# Side-chain changes in a minibinder against the cupin protein WbuC

The target is a bacterial cupin fold metalloprotein of the WbuC family; the sequence used here may be one domain of the full protein.

Target sequence: MQRIDTNLLNGVTAQAKESPRLRMNHNFHGSLEAKAQRLLNALEPGTVLPVHRHPHTSETYLLLRGKIRVMFYNDAKEETESTVLDPLTGDYGVHIPAGQWHTLEVLESGSVLFEVKDGPYTPLGEDDLLI

The site combines the strands of the cupin core, which carry a mix of polar and hydrophobic side chains, with the loops around them. These include the target's Pro20 and Arg21, the stretch from Thr47 to His54, and the C-terminal segment from Tyr121 to Ile131. The binder is a helical miniprotein of 85 residues.

Starting binder: SEQAEIDRVTENAEKLLKVLKELFKWQGDIHKKLGTKPSAPGLKWYQKNYKELSKLYKKFSKSRGKKDLQKLNKTTMEAFSQMFQ

Here is the predicted structure of the unmutated complex.
Amino acid sequence: MQRIDTNLLNGVTAQAKESPRLRMNHNFHGSLEAKAQRLLNALEPGTVLPVHRHPHTSETYLLLRGKIRVMFYNDAKEETESTVLDPLTGDYGVHIPAGQWHTLEVLESGSVLFEVKDGPYTPLGEDDLLI
Amino acid sequence: SEQAEIDRVTENAEKLLKVLKELFKWQGDIHKKLGTKPSAPGLKWYQKNYKELSKLYKKFSKSRGKKDLQKLNKTTMEAFSQMFQ
């Protein structure tokens, strides 16, 4: 049994701050072959995530702390929707269906998402990047 | 089958090499637009992974060994996962 508490979140945040990508995951799933991928994702301002999609898997973000904007796009590279996640305002998360173009922007240091994804993990190709 | 697994793993590795190259170029283009240096630690992450994956791909191509295939697959899938989480 592993508790998900501020000590765990602080540890992953510390790793994210030292990461070249300014983010770090903590996986609860045993491997990428698991039928459900469950993880903490600590992210810092300055994180650069390209607009991408997962053509066959959905995912759910639940923000445990911090502040993140999640942005959605159509095939024409036009932003169609965005939402700001902030647990202090009751804006906890989003569910992203398979095939939905999305990215995020980290608005506050110490932001930590809990992410659930369909598994097994499916690699992305060039056609899954909107760049 | 064993050949089907080889095809799947090598195809995924080829995809990742291509994606890493495209994202490296994309990061360079963003920095150019902003007037900043493209040597950010994130940019080095793409280069490091490209080099490592290329080495593993070549090693499997020579050996055709199961251990090398497994390492190529593990490295490929972990890099995909890290890149988009």

All structures and binding outcomes here are computer predictions, and none has been measured. Each mutant is compared with the reference, meaning the best design up to that point, and every change is in the binder.

## Asn12Arg + Phe84Leu

Asn12Arg + Phe84Leu leaves computed binding about where it was. In helix 1, Asn12 rests against target Pro123, whereas arginine forms a salt bridge with target Glu126. In the binder's tail, Leu84 keeps the phenylalanine's contacts with target Leu124 and Leu129 but loses His52. The pose also shifts, so we cannot tell whether the changes are neutral or cancel. The start remains the reference.

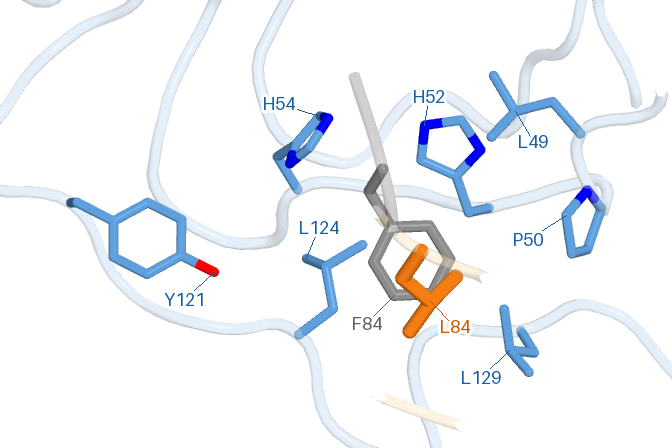
Phe84Leu near target His52, Leu124 and Leu129, with the old side chain gray, the new one orange and target residues blue. Only one of the repeated predictions is pictured each time, with dashes for its possible hydrogen bonds; the text follows the consensus of the predictions, so the two can differ.

## Glu22Leu

With Glu22Leu, predicted affinity increases sharply. The glutamate in helix 1 sits close to target Glu126, putting negative charges side by side. Leucine is uncharged and settles against target Ile131. Relief of the repulsion and the new hydrophobic contact probably both contribute. This mutant becomes the reference.

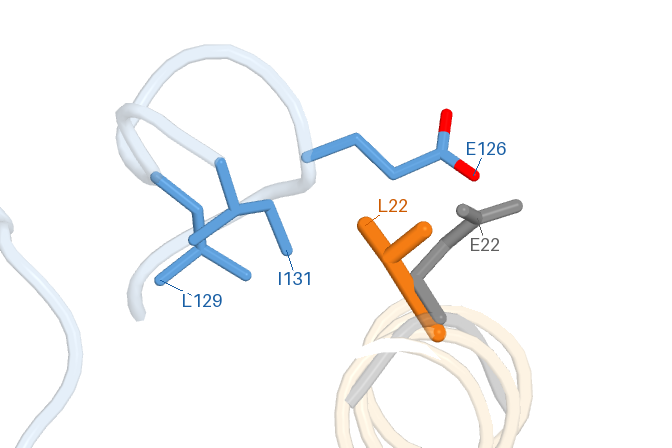
Glu22Leu beside target Glu126, Leu129 and Ile131.

## Val19His + Pro41Trp

Val19His + Pro41Trp comes out far behind in the prediction. Val19 lies against target Gly125; histidine also reaches Glu126 and Leu129 and hydrogen-bonds to the Leu124 backbone, while binder Lys15 loses its hold on that loop. In helix 2, Trp41 touches target Pro20 as proline did. A bulky polar ring may fit poorly at position 19, but the two changes are not separated.

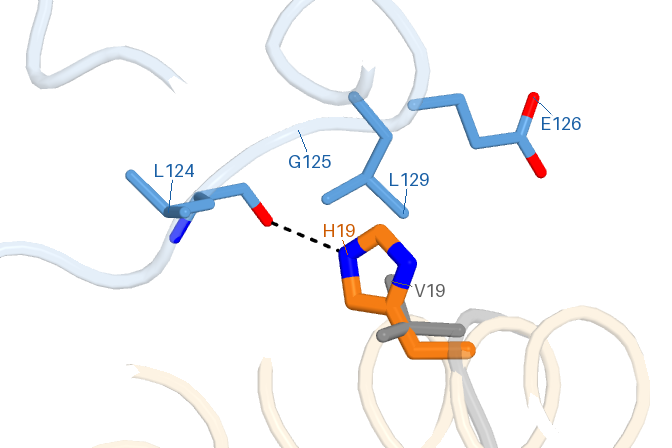
Val19His with target Leu124, Gly125, Glu126 and Leu129.

## Leu23Asn

Leu23Asn is predicted to diminish binding greatly. This helix 1 leucine spans target Pro50 and Leu129, which belong to different loops. Asparagine only grazes Pro50, and a new salt bridge from binder Lys18 to target Glu126 does not compensate. The likely cost is a polar amide sitting where the target offers a hydrophobic surface.

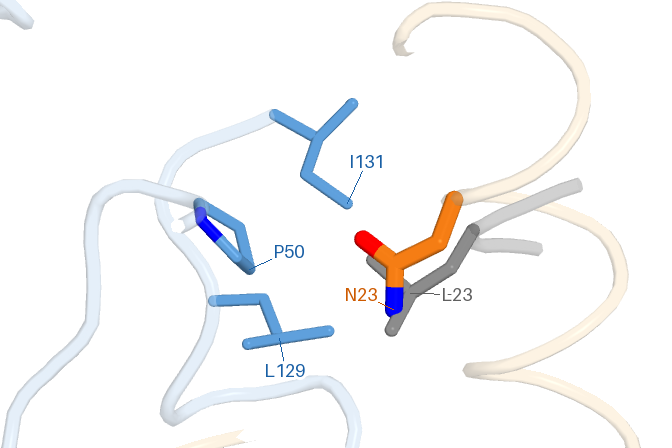
Leu23Asn facing target Pro50, Leu129 and Ile131.

## Asn12Arg + Phe80Gly

The prediction hardly moves for Asn12Arg + Phe80Gly, and neither change is kept at this point. Arg12 makes fuller contact with target Pro123 than asparagine does. In helix 3, Gly80 gives up the ring's packing against target Tyr121, Pro123 and Leu124 but retains the backbone hydrogen bond to Tyr121. Binder Met77 and Ser81 gain contacts with that tyrosine, which may offset the missing ring.

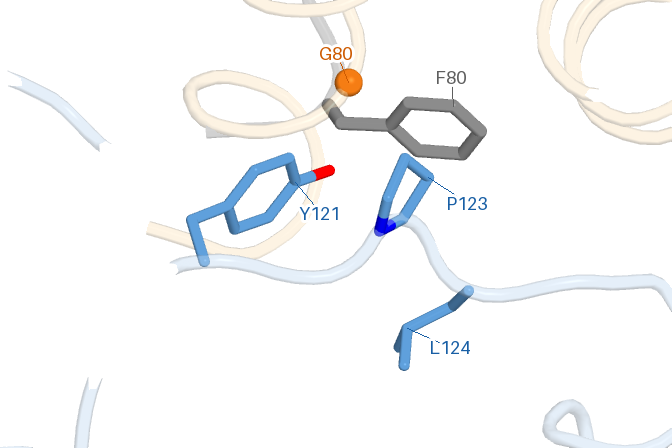
Phe80Gly next to target Tyr121, Pro123 and Leu124.

## Phe80Gly + Gln85Ile

Computed binding goes up with Phe80Gly + Gln85Ile. The binder's last residue, as glutamine, contacts target Asn25, Leu39 and Asn41. As isoleucine it nestles against target Arg23, Leu49, Tyr61 and Leu104, and its backbone hydrogen-bonds to His52, His54, Tyr61 and His102. Around Gly80, binder Met77 and Ser81 again engage target Tyr121.

The reseating of the tail in the cupin core is a tempting explanation, but Gln85Ile is not tested alone, so the credit belongs to the pair. Both changes join Leu22 in the reference.

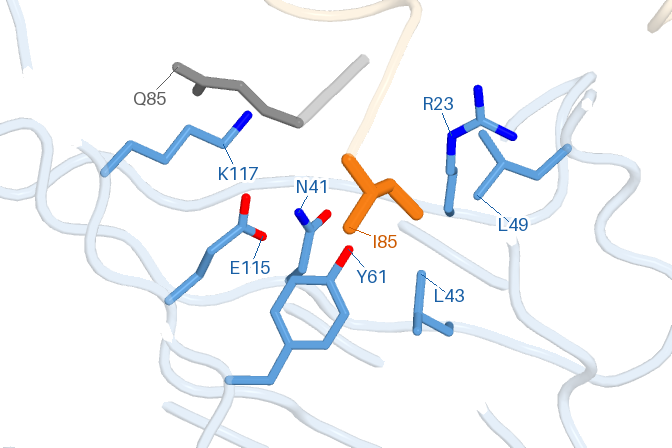
Gln85Ile among target Arg23, Asn41, Leu49 and Tyr61.

## Val19Lys + Trp45Asp

Predicted affinity decreases steeply for Val19Lys + Trp45Asp. Lys19 keeps valine's contact with target Leu129, loses Gly125, and both touches and hydrogen-bonds to Leu124. In helix 2, Trp45 lies against target Arg21; aspartate adds a salt bridge to it and touches Pro20. These contacts look attractive, but charged groups must shed water to enter an interface, and that cost may outweigh the gain at either position.

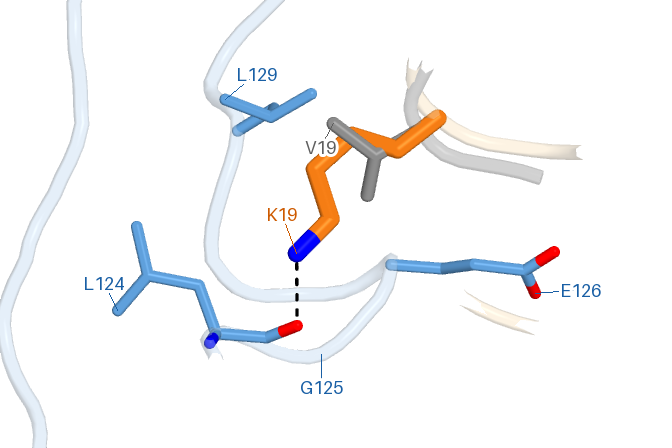
Val19Lys alongside target Leu124, Gly125, Glu126 and Leu129.

## Ile85Val

Ile85Val comes out level with the reference in the prediction. The shorter side chain loses target Arg23 but still meets Leu49, Tyr61 and Leu104, with the same backbone hydrogen bonds. Isoleucine's extra carbon appears to add little, though it stays in the reference.

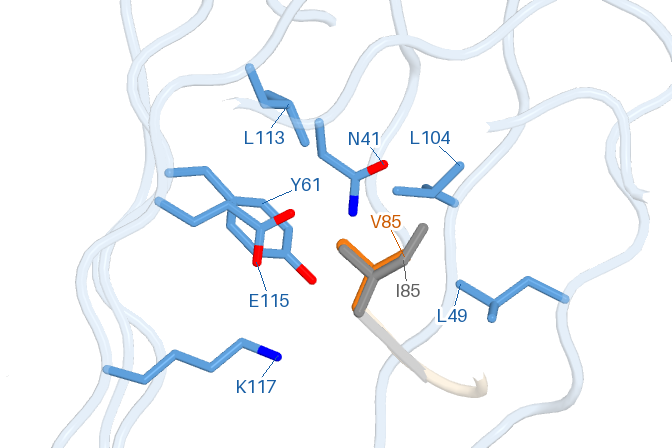
Ile85Val with target Leu49, Tyr61 and Leu104.

## Ser81Ile

Ser81Ile sends computed binding down. Locally little differs, since both residues touch target Leu32 and Tyr121 from helix 3 and make a backbone hydrogen bond to Tyr121. Further along, binder Ile85 loses target Leu49, His52 and His54, and its backbone bonds to Arg21 and Arg23 instead. The bulkier, branched residue may disturb how the end of the helix sits, although its own contacts do not explain the loss.

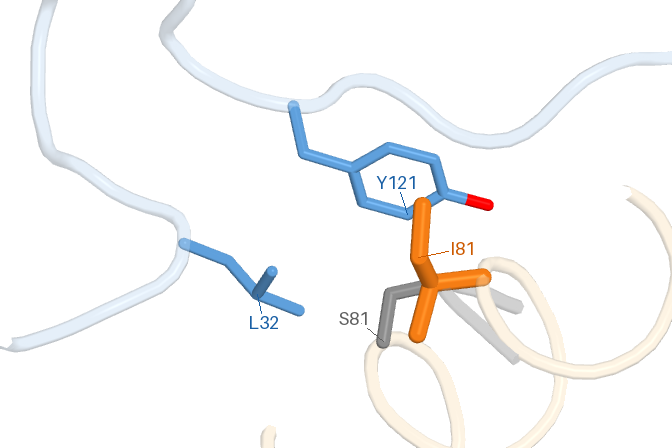
Ser81Ile near target Leu32 and Tyr121.

## Gly42Leu

Gly42Leu is predicted to boost binding. Glycine in helix 2 only brushes target Pro20 and Arg21, whereas leucine lies against Arg21 and reaches Thr47. Binder Trp26 also gains target Leu49, and binder Gln27 trades packing against target Val48 for a hydrogen bond to its backbone. Leucine plausibly fills an empty space, and it suits a helix better than glycine does. It is carried into the reference.

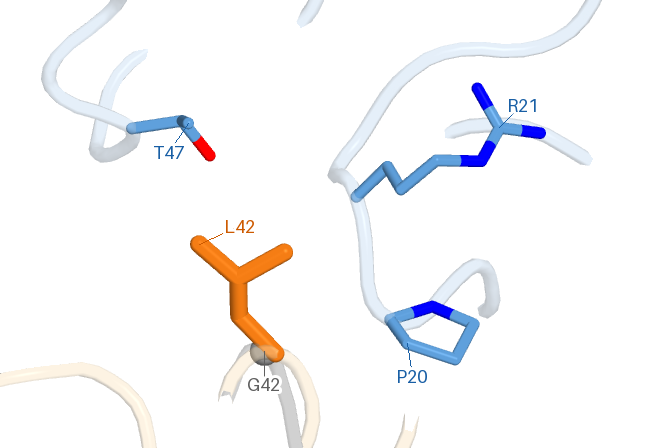
Gly42Leu beside target Pro20, Arg21 and Thr47.

## Leu42Phe

Leu42Phe falls far behind in the prediction. The ring loses target Arg21 and Thr47 and makes only glancing contact with Pro20. The contacts that binder Trp26 and Gln27 gained alongside leucine disappear too. Hydrophobicity alone seems insufficient here, perhaps because a broad, rigid ring cannot occupy the space that leucine does.

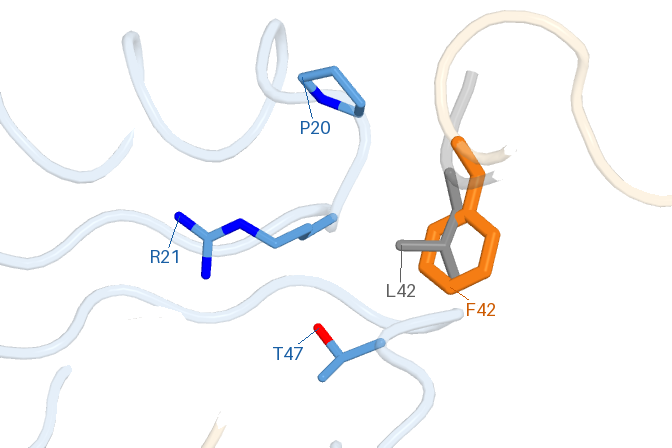
Leu42Phe with target Pro20, Arg21 and Thr47.

## Gly80Ser

Gly80Ser makes no appreciable difference to predicted affinity. Serine keeps the backbone hydrogen bond to target Tyr121, adds one from its side chain, and touches Tyr121 and Pro123. Elsewhere, some contacts form and others break. The backbone bond, shared by phenylalanine, glycine and serine, may matter more than the side chain at this position. The reference keeps glycine.

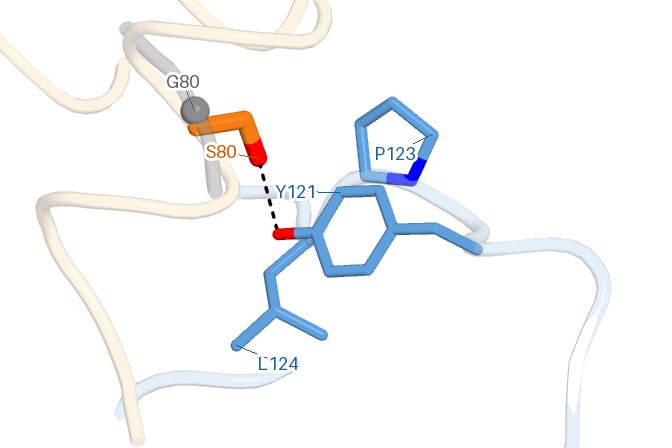
Gly80Ser facing target Tyr121, Pro123 and Leu124.

## Leu23Ser + Ile30Gln

Computed binding goes down with Leu23Ser + Ile30Gln. Ser23 loses target Pro50 and scarcely reaches Leu129. Further along helix 1, Ile30 only skims target Val48, and glutamine finds no lasting partner. Given the asparagine result, lost hydrophobic packing at position 23 is the likelier cause, although Gln30 may contribute.

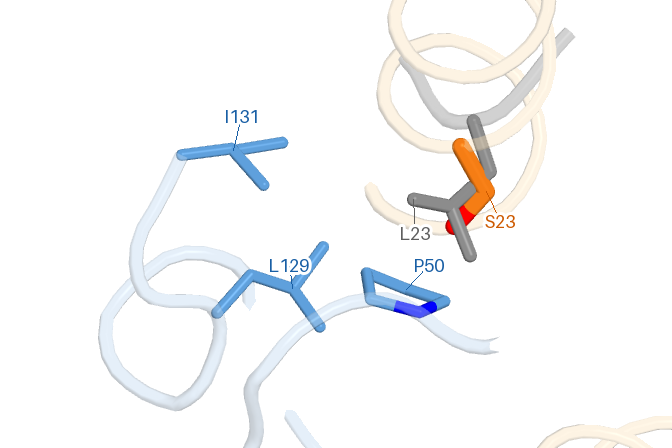
Leu23Ser near target Pro50, Leu129 and Ile131.

## Leu22Tyr

Predicted affinity holds steady with Leu22Tyr, so leucine stays. Tyrosine keeps the contact with target Ile131 and spreads onto Glu126 and Leu129, while binder Val19 loses touch with target Leu129. The wider footprint brings no net benefit, which suggests that an uncharged side chain with some hydrophobic surface is enough here.

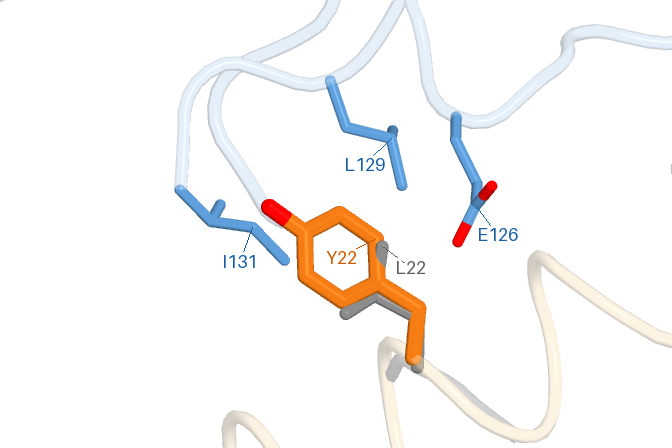
Leu22Tyr alongside target Glu126, Leu129 and Ile131.

## Ile85Thr

Ile85Thr is predicted to bind about as well as the reference. Threonine leaves isoleucine's hydrophobic partners, target Leu49, Tyr61 and Leu104. It instead touches target Asn25 and hydrogen-bonds to Lys117 and, through its backbone, to Arg23. The terminus appears to have an alternative, polar seating of similar worth.

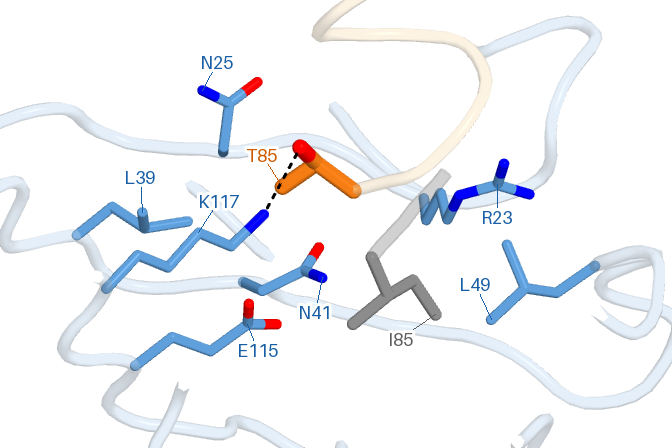
Ile85Thr among target Arg23, Asn25, Leu49 and Lys117.

## Trp26Val + Leu42Val

Trp26Val + Leu42Val brings a large decrease in predicted affinity. From helix 1, the tryptophan covers target Val48, Leu49, Pro50 and Ile131, and valine retains only Ile131. Val42 still meets target Arg21 but exchanges Thr47 for Val48. Losing an aromatic surface that bridges two target loops is probably costly, though the shorter residue at position 42 could share the blame.

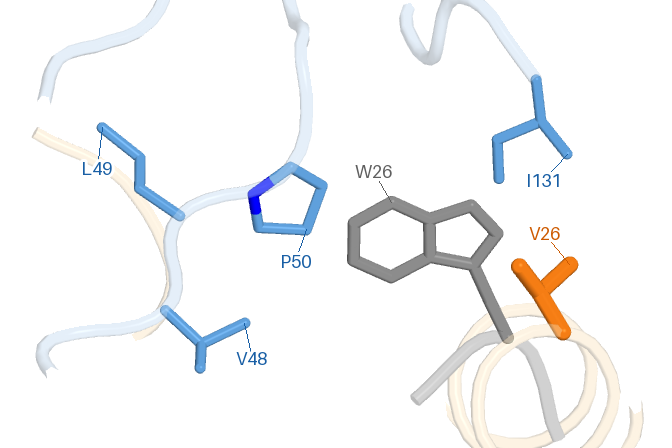
Trp26Val facing target Val48, Leu49, Pro50 and Ile131.

## Trp26Phe + Gln82Glu

Computed binding is essentially unchanged by Trp26Phe + Gln82Glu, and the reference stands. Phenylalanine reaches target Val48, Leu49, Pro50 and Ile131, just as tryptophan does. In helix 3, Glu82 preserves glutamine's backbone hydrogen bonds to target Arg21 and Arg23 and its packing against Arg21, without forming a salt bridge. A smaller aromatic ring therefore seems sufficient at position 26.

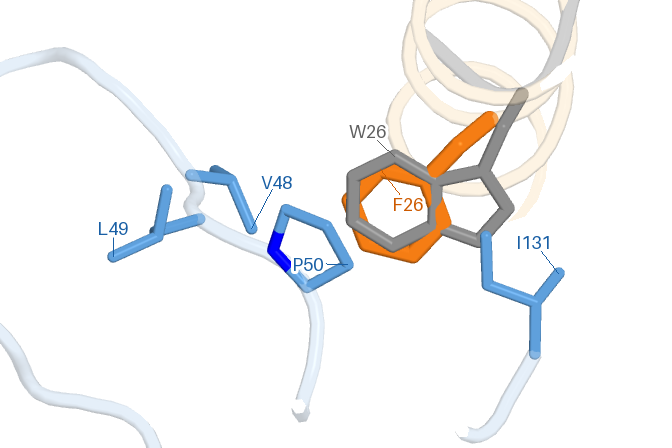
Trp26Phe with target Val48, Leu49, Pro50 and Ile131.

## Phe84Lys

Phe84Lys comes out behind in the prediction. Phenylalanine sits against target His52, Leu124 and Leu129. Lysine moves over to target Asn41 and Leu49, hydrogen-bonding to Tyr61 and forming a salt bridge with Glu115, but it also approaches the positive charge of Lys117. That repulsion and the vacated hydrophobic patch probably outweigh the new polar contacts.

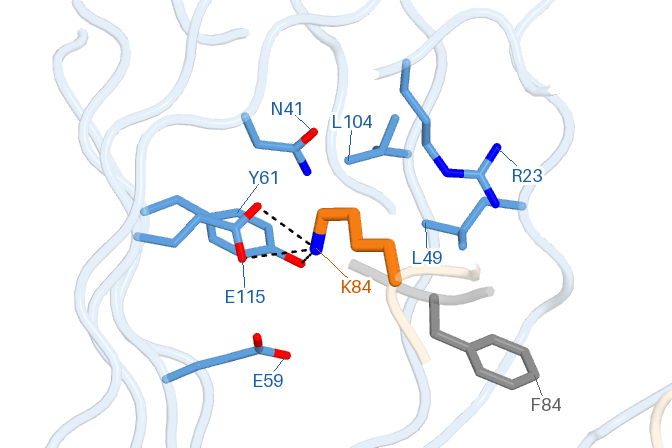
Phe84Lys among target Asn41, Leu49, Tyr61 and Glu115.

## Ile85Ser

With Ile85Ser, the prediction is on a par with the reference. Serine gives up isoleucine's packing in the core, hydrogen-bonds to target Asn25, and meets target Arg23 through its backbone. As with threonine, polar contacts seem able to stand in for hydrophobic ones at the terminus. Isoleucine is retained.

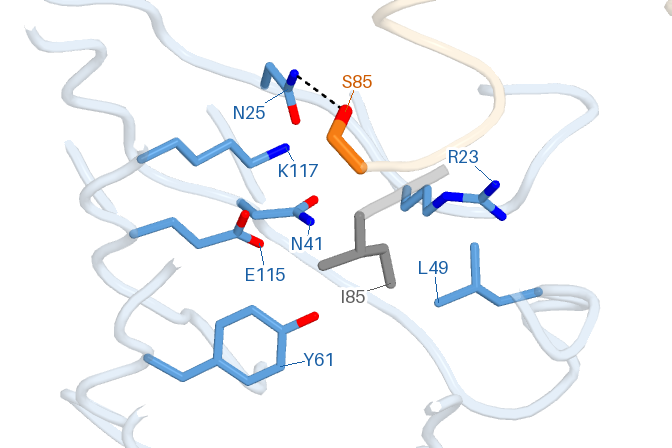
Ile85Ser near target Arg23, Asn25, Leu49 and Tyr61.

## Glu22Leu + Gly42Leu + Phe80Gly + Gln85Ile

The best design of the series carries Glu22Leu + Gly42Leu + Phe80Gly + Gln85Ile. It comes out far ahead of the start in the prediction, and its interface is modelled with confidence.

Final binder: SEQAEIDRVTENAEKLLKVLKLLFKWQGDIHKKLGTKPSAPLLKWYQKNYKELSKLYKKFSKSRGKKDLQKLNKTTMEAGSQMFI

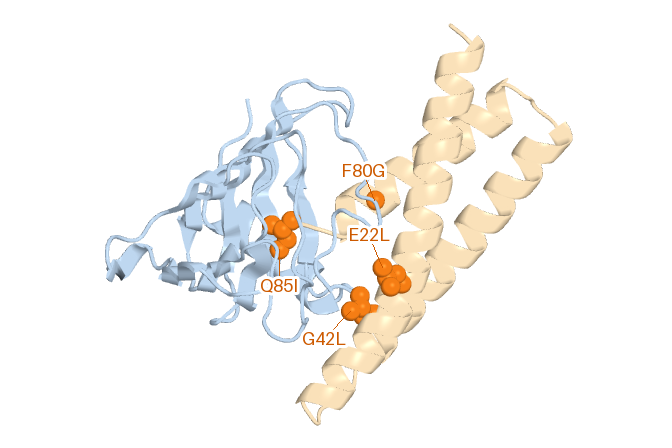
The whole final complex, with the target pale blue, the binder pale orange and the side chains that differ from the start as orange spheres.

## What this target wants from a binder

The predictions favor a hydrophobic face on helix 1, laid across target Val48 to Pro50 and the target's C-terminal loop. That means leucine at binder position 23, an aromatic ring at 26, and an uncharged residue such as leucine or tyrosine at 22, near target Glu126. Valine is the safest choice at 19, although its replacements appear only in double mutants.

On helix 2, they favor leucine at 42, against target Arg21 and Thr47, over both glycine and phenylalanine. Binder Pro41 and Trp45 are reasonable to keep, though neither is tested alone. At the end of helix 3, backbone hydrogen bonds to target Arg21, Arg23 and Tyr121 supply much of the contact; glycine or serine serves at binder position 80, and serine is preferred to isoleucine at 81. In the tail, the predictions favor a hydrophobic residue at 84 against target Leu124 and Leu129, while 85 accepts isoleucine, valine, threonine or serine.

The choices to avoid, on these predictions, are a negative charge at binder position 22, polar residues at 23, a bulky ring at 42 and lysine at 84. A new salt bridge or hydrogen bond is not a dependable substitute for hydrophobic packing against this target's loops.